# Editing a minibinder against a Rhizobium DNA methyltransferase

The target is methylated-DNA--[protein]-cysteine S-methyltransferase from Rhizobium sp. MHM7A.

Target sequence: MRKPPMPITYHIQKTGQVTYLAKKQDDRWIAIDVRLSTVDALGPLRVGVPLIADLDIHTIDPTGLIEATDATPFQKSVWTAITQIKPGETVSYAVLAAQVGRPRAFRAVANACGANRYAGVIPCHRVVGSDGKLGGYRWGPPTKAILLAAEKLSPR

Starting binder: SVRRAVREARRELEELERSGELSKEALEKILRRLFKEASMNINIEFLVEGPEEEQVKELRELLKLIIKKMEEAEEAAQ

Predicted starting complex, target first:
């Protein structure tokens, strides 16, 4: 028997220099975005859709989220490896490619990082170039730089 | 009504800007009224942080965003 879809809700967290906005449906997180300002984060907001200030991305289980996401096994393997990178640490795209068993597939690894829909919970901002340059970030390189800088100051 | 509430909020913001009486409290008051009219239950204190001057600036921009969203919703309903 098919259940009717639940209404969409938005959940927001302002922390440090960034604001997270998470979209929830059917008791599942389906997207988490990060922006440098609350106004930018609220771009998707629509009147009549609930907005609740109860988000805490640190309480969201990345394993369950990855398992529930409609994605390729390769994407899930990359995201799973990314979850092991601790705050204050970084891993190069080349090292990550080796860790997932495809050491020459740095472009495919970068594409998988860009396919991440869950800012912060799958911490792809911690994946950088082997030369120390930032690389891309789905939510923009300035946001990536700020997240990395904040984690260096408070690695926990 | 939503249309009347939005028109009043825009006029209040323009008055505060002209008088130089933009304060955190004045902007929050307008935002709470609009959130209530839009059936949103959110504590504004969780949306802005930092020095009061930066909070005033951010609240002003947030108020403009909410007014715009409510105007768009009213136009779509016609």
């Amino acid at each position: 028997m098919r259940k009717p879809p639940m209404p969409i809700t938005y959940h927001i967290q302002k922390t440090g220099q960034v604001t997270y906005l998470a979209k929830k449906q059917d008791d599942r997180w389906i997207a988490i975005d990060v922006r440098l300002s609350t106004v930018d984060a609220l771009g998707p907001l629509r009147v009549g859709v609930p907005l609740i200030a109860d988000l805490d991305i640190h309480t969201i289980d990345p394993t369950g989220l990855i398992e529930a996401t409609d994605a390729t096994p390769f994407q899930k393997s990359v995201w799973t490896a990314i979850t092991q990178i601790k705050p204050g640490e970084t891993v190069s795209y080349a090292v990550l490619a080796a860790q997932v068993g495809r050491p020459r597939a740095f472009r495919a690894v970068a594409n998988a990082c860009g396919a991440n829909r869950y800012a912060g919970v799958i911490p792809c901002h911690r994946v950088v170039g082997s030369d120390g340059k930032l690389g891309g970030y789905r939510w923009g390189p300035p946001t990536k730089a700020i997240l990395l800088a904040a984690e260096k100051l408070s690695p926990r | 009504s939503v249309r009347r509430a939005v028109r009043e909020a825009r006029r209040e913001l323009e008055e505060l800007e002209r008088s130089g009486e933009l304060s955190k409290e004045a902007l929050e008051k307008i935002l709470r009224r609009l959130f209530k009219e839009a059936s949103m239950n959110i504590n504004i204190e969780f949306l802005v942080e930092g020095p009061e001057e930066e909070q005033v600036k951010e609240l002003r921009e947030l108020l403009k965003l909410i007014i715009k969203k409510m105007e768009e919703a009213e136009e779509a309903a016609q």

All structures and binding effects here are model predictions, and experiments might show otherwise.

## Step 1: N to M at position 41, L to I at position 62

These binder edits are predicted to boost binding, and both enter the running best. In the binder's third helix, L62 only grazes target V39 and L42, whereas I62 packs against T38 and L42, so its branched shape may fit better. In the loop, M41 stays peripheral.

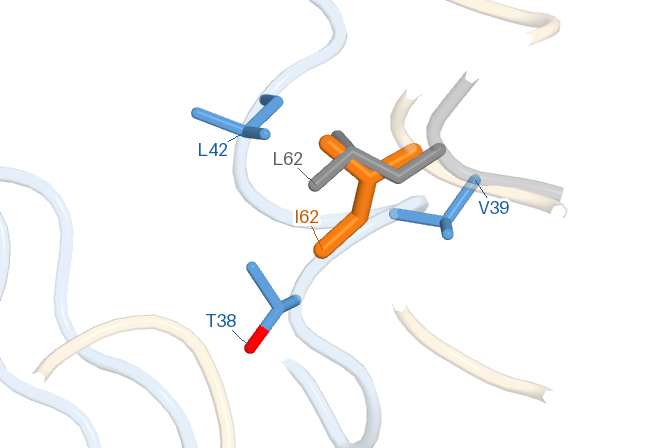
L to I at position 62 beside target T38, V39 and L42, with the old side chain gray, the new one orange and target residues blue. These views use one predicted model apiece and draw its polar contacts as dashes; the text counts only contacts that most of the models share.

## Step 2: M to H at position 41, K to A at position 69

This variant comes out behind in the prediction and is dropped. Binder K69 hydrogen-bonds to the backbone of target G43 and L45, which alanine's side chain cannot do. The binder docks differently, with A69 against target P141 and H41 bonding to S37 and D40.

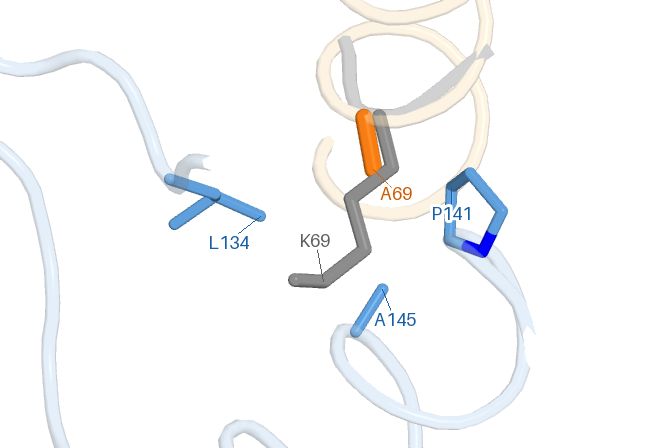
K to A at position 69 with target L134, P141 and A145, the old binder overlaid on the new pose.

## Step 3: M to N at position 40, E to I at position 61

The design is predicted to bind far worse, with no reliable placement. Binder M40 had rested on target L45, a greasy surface that probably suits short, polar asparagine poorly. E61 only brushed target V39, though its edit could contribute.

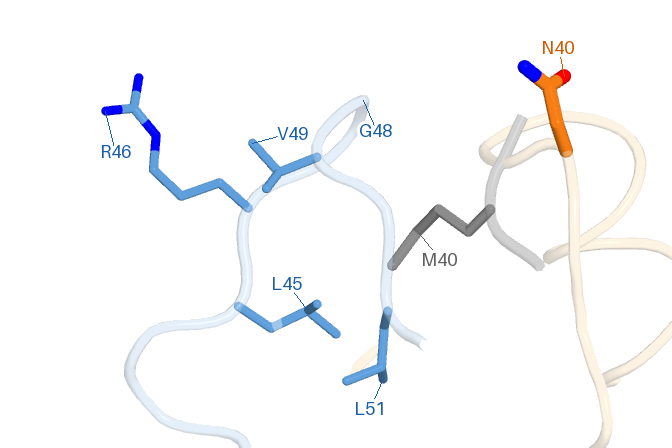
M to N at position 40, overlaid on the earlier pose near target L45, V49 and L51.

## Step 4: I to V at position 42, F to K at position 46, M to L at position 70

The trio is expected to make a stronger binder and is carried forward. Binder V42 keeps the contact with target L51, and L70 keeps that with V47, although binder A73 loses it. K46 packs on target A53, which phenylalanine only skimmed. That closer fit may help, but no edit is tested alone.

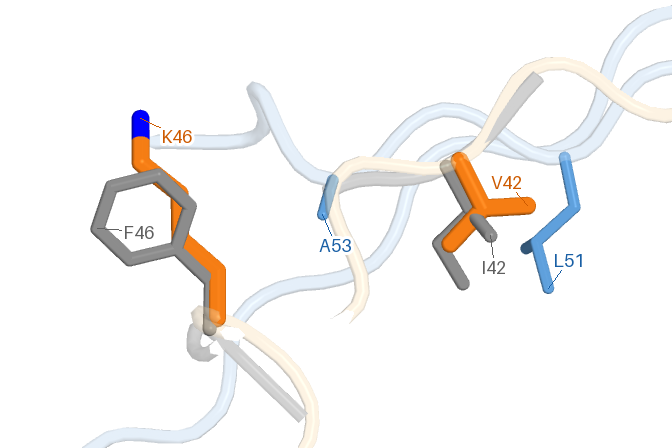
I to V at position 42 and F to K at position 46, with target L51 and A53.

## Step 5: E to M at position 58, I to M at position 66

Together these are predicted to diminish binding sharply. Binder E58 forms a salt bridge with target K14 and hydrogen-bonds to T38, and uncharged methionine gives all that up. M66 packs more closely on target L45, so the missing carboxylate is the likelier cause.

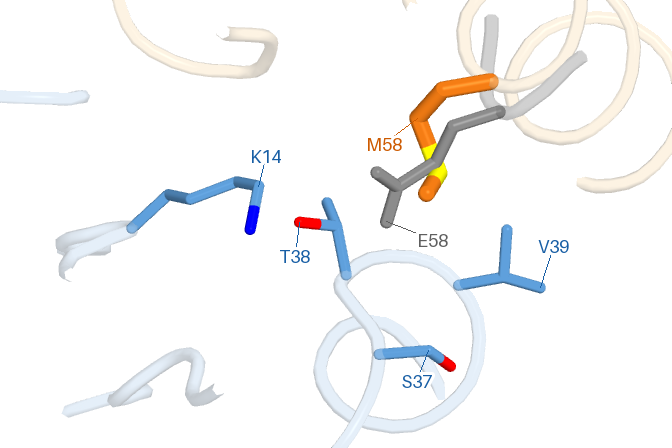
E to M at position 58, with target K14, S37, T38 and V39.

## Step 6: A to F at position 38, I to L at position 66

Predicted binding is about level, so the running best stands. Binder F38, in the second helix, reaches target V47, as does A73 again, while L66 grazes target L45 just as isoleucine did. The added packing brings no evident benefit.

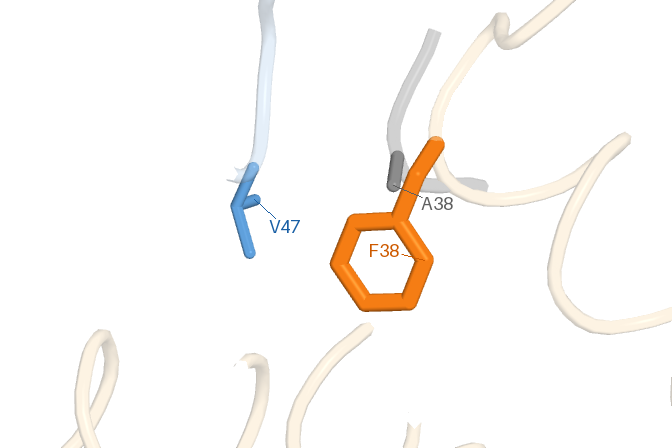
A to F at position 38, with target V47.

## Step 7: E to F at position 49, I to F at position 62

This pair comes out far behind in the prediction, without a dependable pose. Binder E49 had lain against target K14 and hydrogen-bonded to the G16 backbone, a polar role phenylalanine cannot fill. A ring at position 62 may also crowd target T38 and L42.

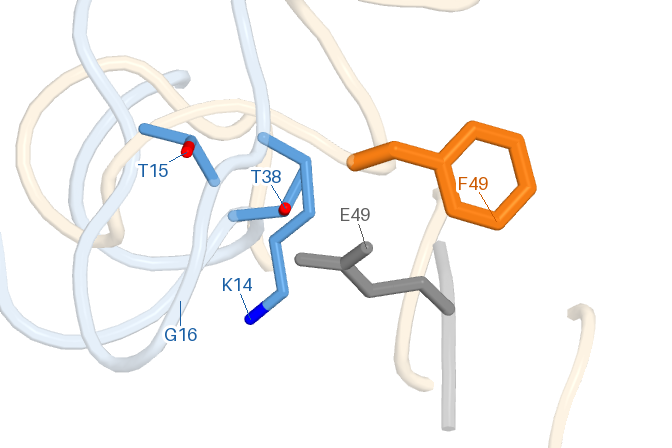
E to F at position 49, overlaid on the earlier pose near target K14, T15, G16 and T38.

## Step 8: V to M at position 42, I to E at position 62

The variant is expected to be a much weaker binder, and its placement is uncertain. Glutamate would put a charge where binder I62 meets target T38 and hydrophobic L42, which is probably costly. The longer M42 could also disturb packing on target L51.

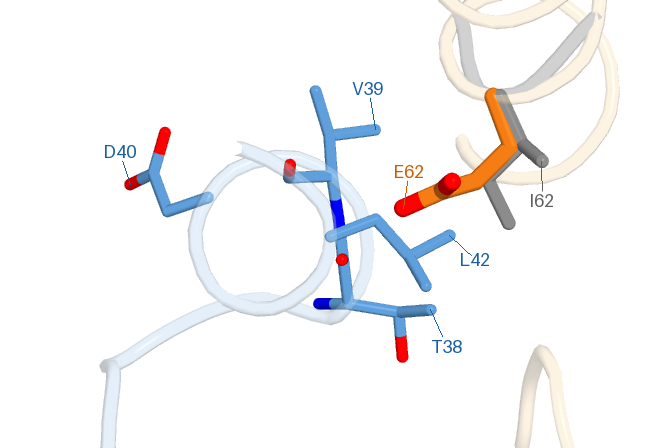
I to E at position 62, overlaid on the earlier pose near target T38, V39, D40 and L42.

## Step 9: A to E at position 38, K to N at position 46

These edits are predicted to diminish binding greatly. Binder N46 keeps the packing on target A53 and even hydrogen-bonds to its backbone, while E38 sits loosely by target V47 and G48. A charge beside valine may be unwelcome, but the contacts don't explain so large a drop.

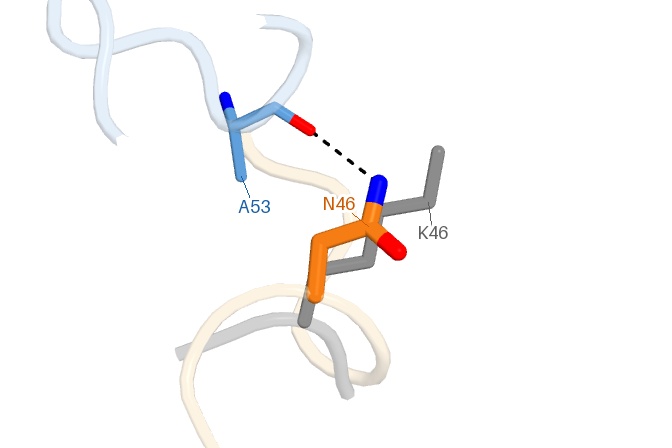
K to N at position 46, with target A53.

## Step 10: N to W at position 43, I to M at position 62

The design is predicted to bind much worse and finds no convincing pose. Bulky tryptophan replaces a loop residue that only brushed target A53, and flexible methionine replaces the isoleucine against target T38 and L42. Position 62 may need a compact, branched side chain, though every replacement there has had a companion edit.

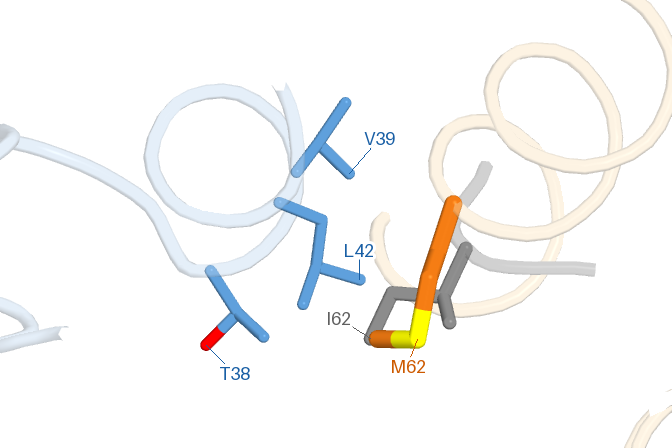
I to M at position 62, with target T38, V39 and L42.

## Step 11: A to V at position 5, M to N at position 41

This variant comes out ahead in the prediction and becomes the running best. Binder V5, in the first helix, has no lasting target contact, and the restored N41 grazes target L51 and I52 as methionine did. The effect may be indirect: binder A38 gains a backbone hydrogen bond with target G48, and A73 returns to V47. In hindsight, I62 looks the likelier source of the first step's gain.

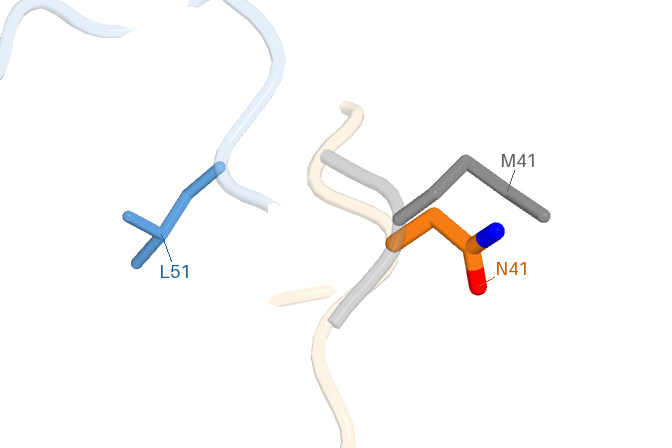
M to N at position 41, with target L51.

## Step 12: M to A at position 40, K to Q at position 46, L to M at position 65

The combination is expected to be a far weaker binder. Binder M40 spans target L45 and L51, but alanine reaches only L51. The pose shifts, and binder A38 loses its bond to target G48. Q46 adds a hydrogen bond to the target A53 backbone and M65 still covers V39 and L42, which makes the shortened position 40 the main suspect.

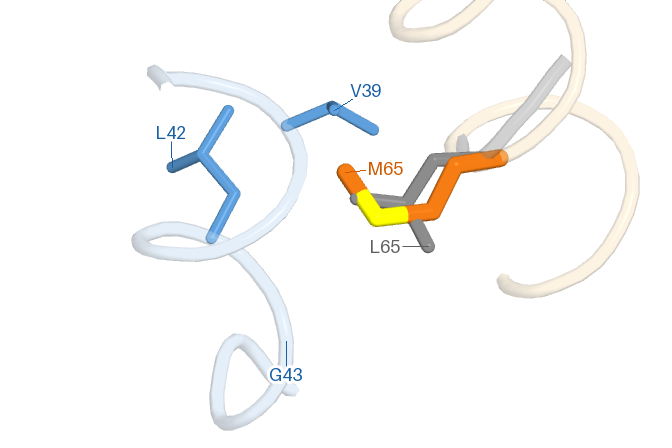
L to M at position 65, with target V39, L42 and G43.

## Step 13: F to K at position 35, N to Y at position 41

Binding is predicted to be much worse. Binder K35 gives up phenylalanine's light touch on target L51, while Y41 packs on target P50 and pairs backbones with I52. Those new contacts may pull the loop out of place, since binder M40 leaves target L51, and both L47's hydrogen bond and E58's packing at target T38 disappear.

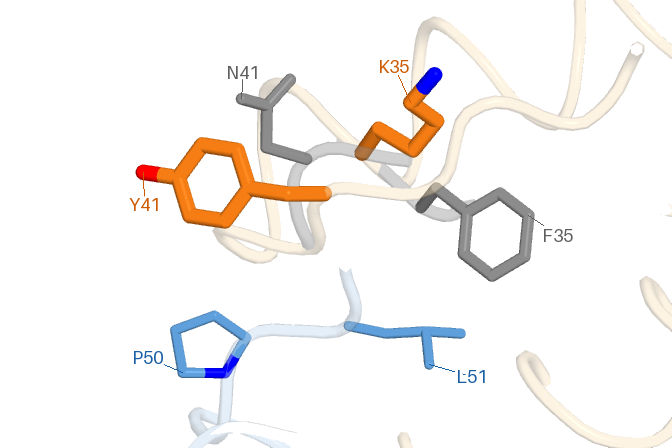
N to Y at position 41 and F to K at position 35, with target P50 and L51.

## Step 14: M to R at position 40, L to P at position 47

The pair is predicted to diminish binding severely, leaving no trustworthy pose. Arginine brings charge to the target's hydrophobic L45 and L51. Binder L47 had packed on target I12 and made a backbone hydrogen bond to T38, which proline, rigid and lacking an amide hydrogen, may disrupt.

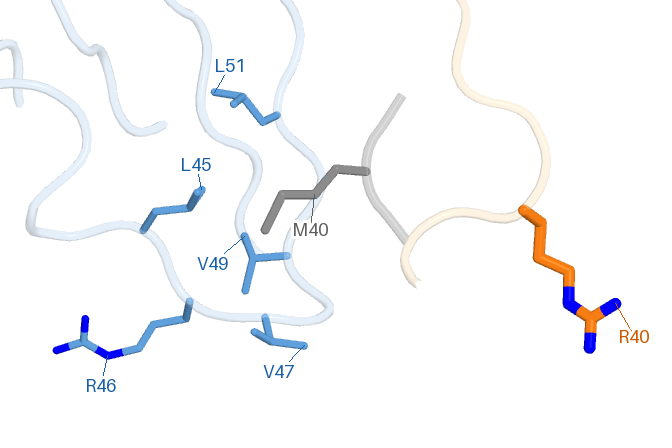
M to R at position 40, overlaid on the earlier pose near target L45, R46 and L51.

## Step 15: K to F at position 46, L to E at position 47

The variant falls far behind in the prediction and cannot be placed with confidence. Phenylalanine at binder position 46 was compatible with the starting pose, so suspicion falls on E47, which would set a carboxylate against greasy target I12.

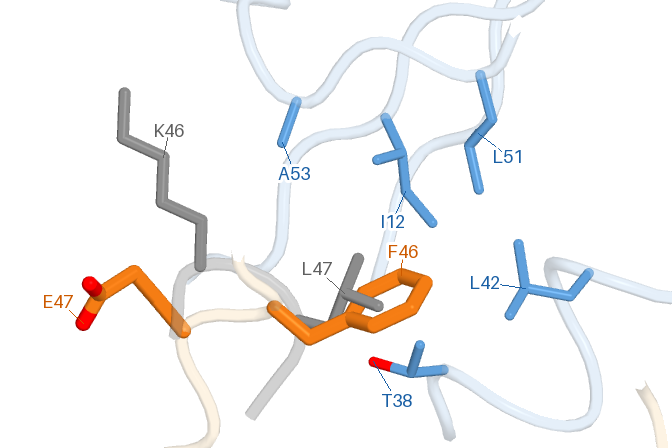
L to E at position 47 and K to F at position 46, overlaid on the earlier pose near target I12, T38 and A53.

## Step 16: A to F at position 38, K to Y at position 69

This is expected to be a much weaker binder, with no settled pose. Tyrosine probably cannot reproduce binder K69's hydrogen bonds to the backbone of target G43 and L45. F38 was tolerated in step 6, though that was before position 38 bonded to target G48.

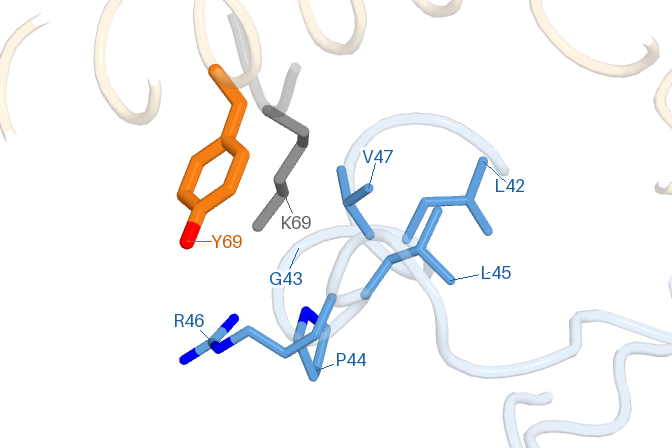
K to Y at position 69, overlaid on the earlier pose near target G43, P44 and L45.

## Step 17: L to Y at position 47, L to V at position 70

The design is predicted to bind far worse. Binder Y47 spreads over target I12, Q13, K14, T38 and A53, and V70 still meets V47. Yet binder A38, K46 and L65 lose their holds on target G48, A53 and V39, respectively. Despite some new packing elsewhere, the larger ring may unseat the interface.

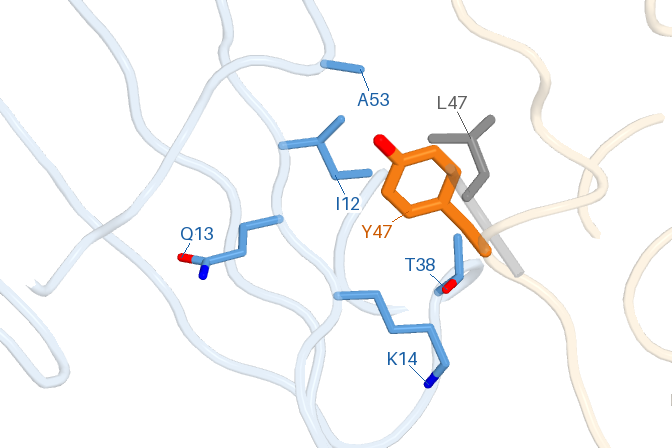
L to Y at position 47, with target I12, Q13, K14, T38 and A53.

## Step 18: L to R at position 70, A to V at position 73

These edits come out far behind in the prediction. Binder R70 still lies on target V47 but brings a charge to it, and V73 makes less contact there than alanine did. Binder A38's bond to target G48 also goes, suggesting that this corner prefers the leucine and alanine.

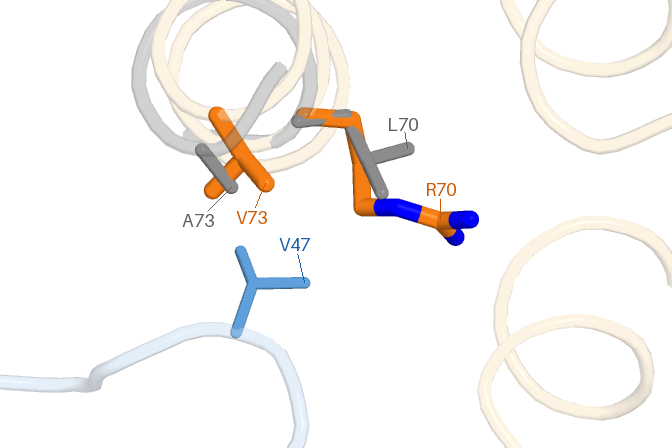
L to R at position 70 and A to V at position 73, with target V47.

## Step 19: S to G at position 39, I to M at position 66

The pair is predicted to boost binding and is kept. Binder G39 only grazes target P50, and M66 only grazes L45, so contacts don't explain the gain. Glycine may let the loop turn more easily. M66's presence here also supports blaming the loss of E58 in step 5.

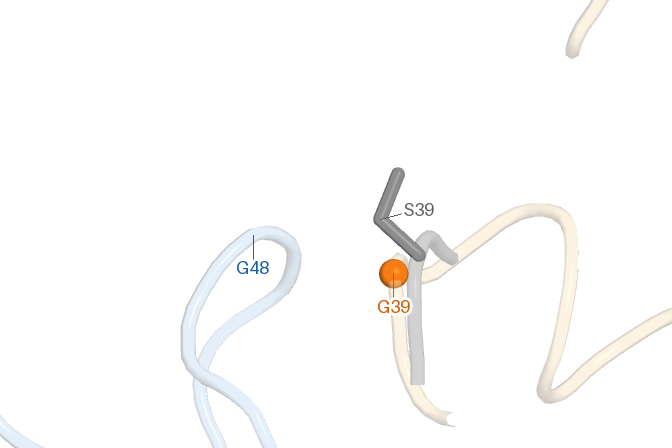
S to G at position 39, with target G48.

## The overall best

The best design carries V5, G39, V42, K46, I62, M66 and L70, with position 41 back at asparagine. It is predicted to bind far better than the start, with a confidently modelled interface.

Final binder: SVRRVVREARRELEELERSGELSKEALEKILRRLFKEAGMNVNIEKLVEGPEEEQVKELREILKLMIKKLEEAEEAAQ

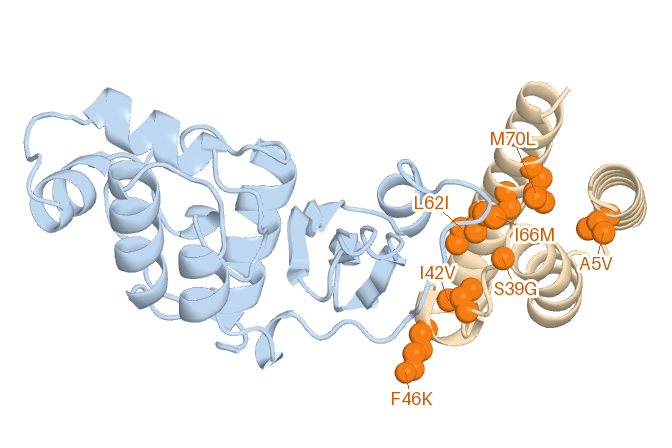
The final complex, with the target pale blue, the binder pale orange and side chains that differ from the start as orange spheres.

## What this target wants

The predictions favor well-sized hydrophobic side chains along the interface, although edits always came in groups, so individual roles are inferred. In the binder's loop, M40 spans target L45 and L51, V42 meets L51 and A53, and L47 covers I12. In the third helix, I62 and L65 sit on target V39 and L42, while L70 and small A73 meet V47.

Among polar residues, the predictions favor E58 by target T38, E49 by K14, and K69 bonding to the backbone of G43 and L45. They also favor K46 against target A53, and keeping the backbone bonds from binder A38 to target G48 and from binder L47 to target T38.

They disfavor charge at binder positions 40, 47, 62 and 70, a short side chain at 40, and aromatic rings at 41, 47, 62 and 69. Extra contacts do not reliably improve predicted binding, especially when established ones are lost in exchange.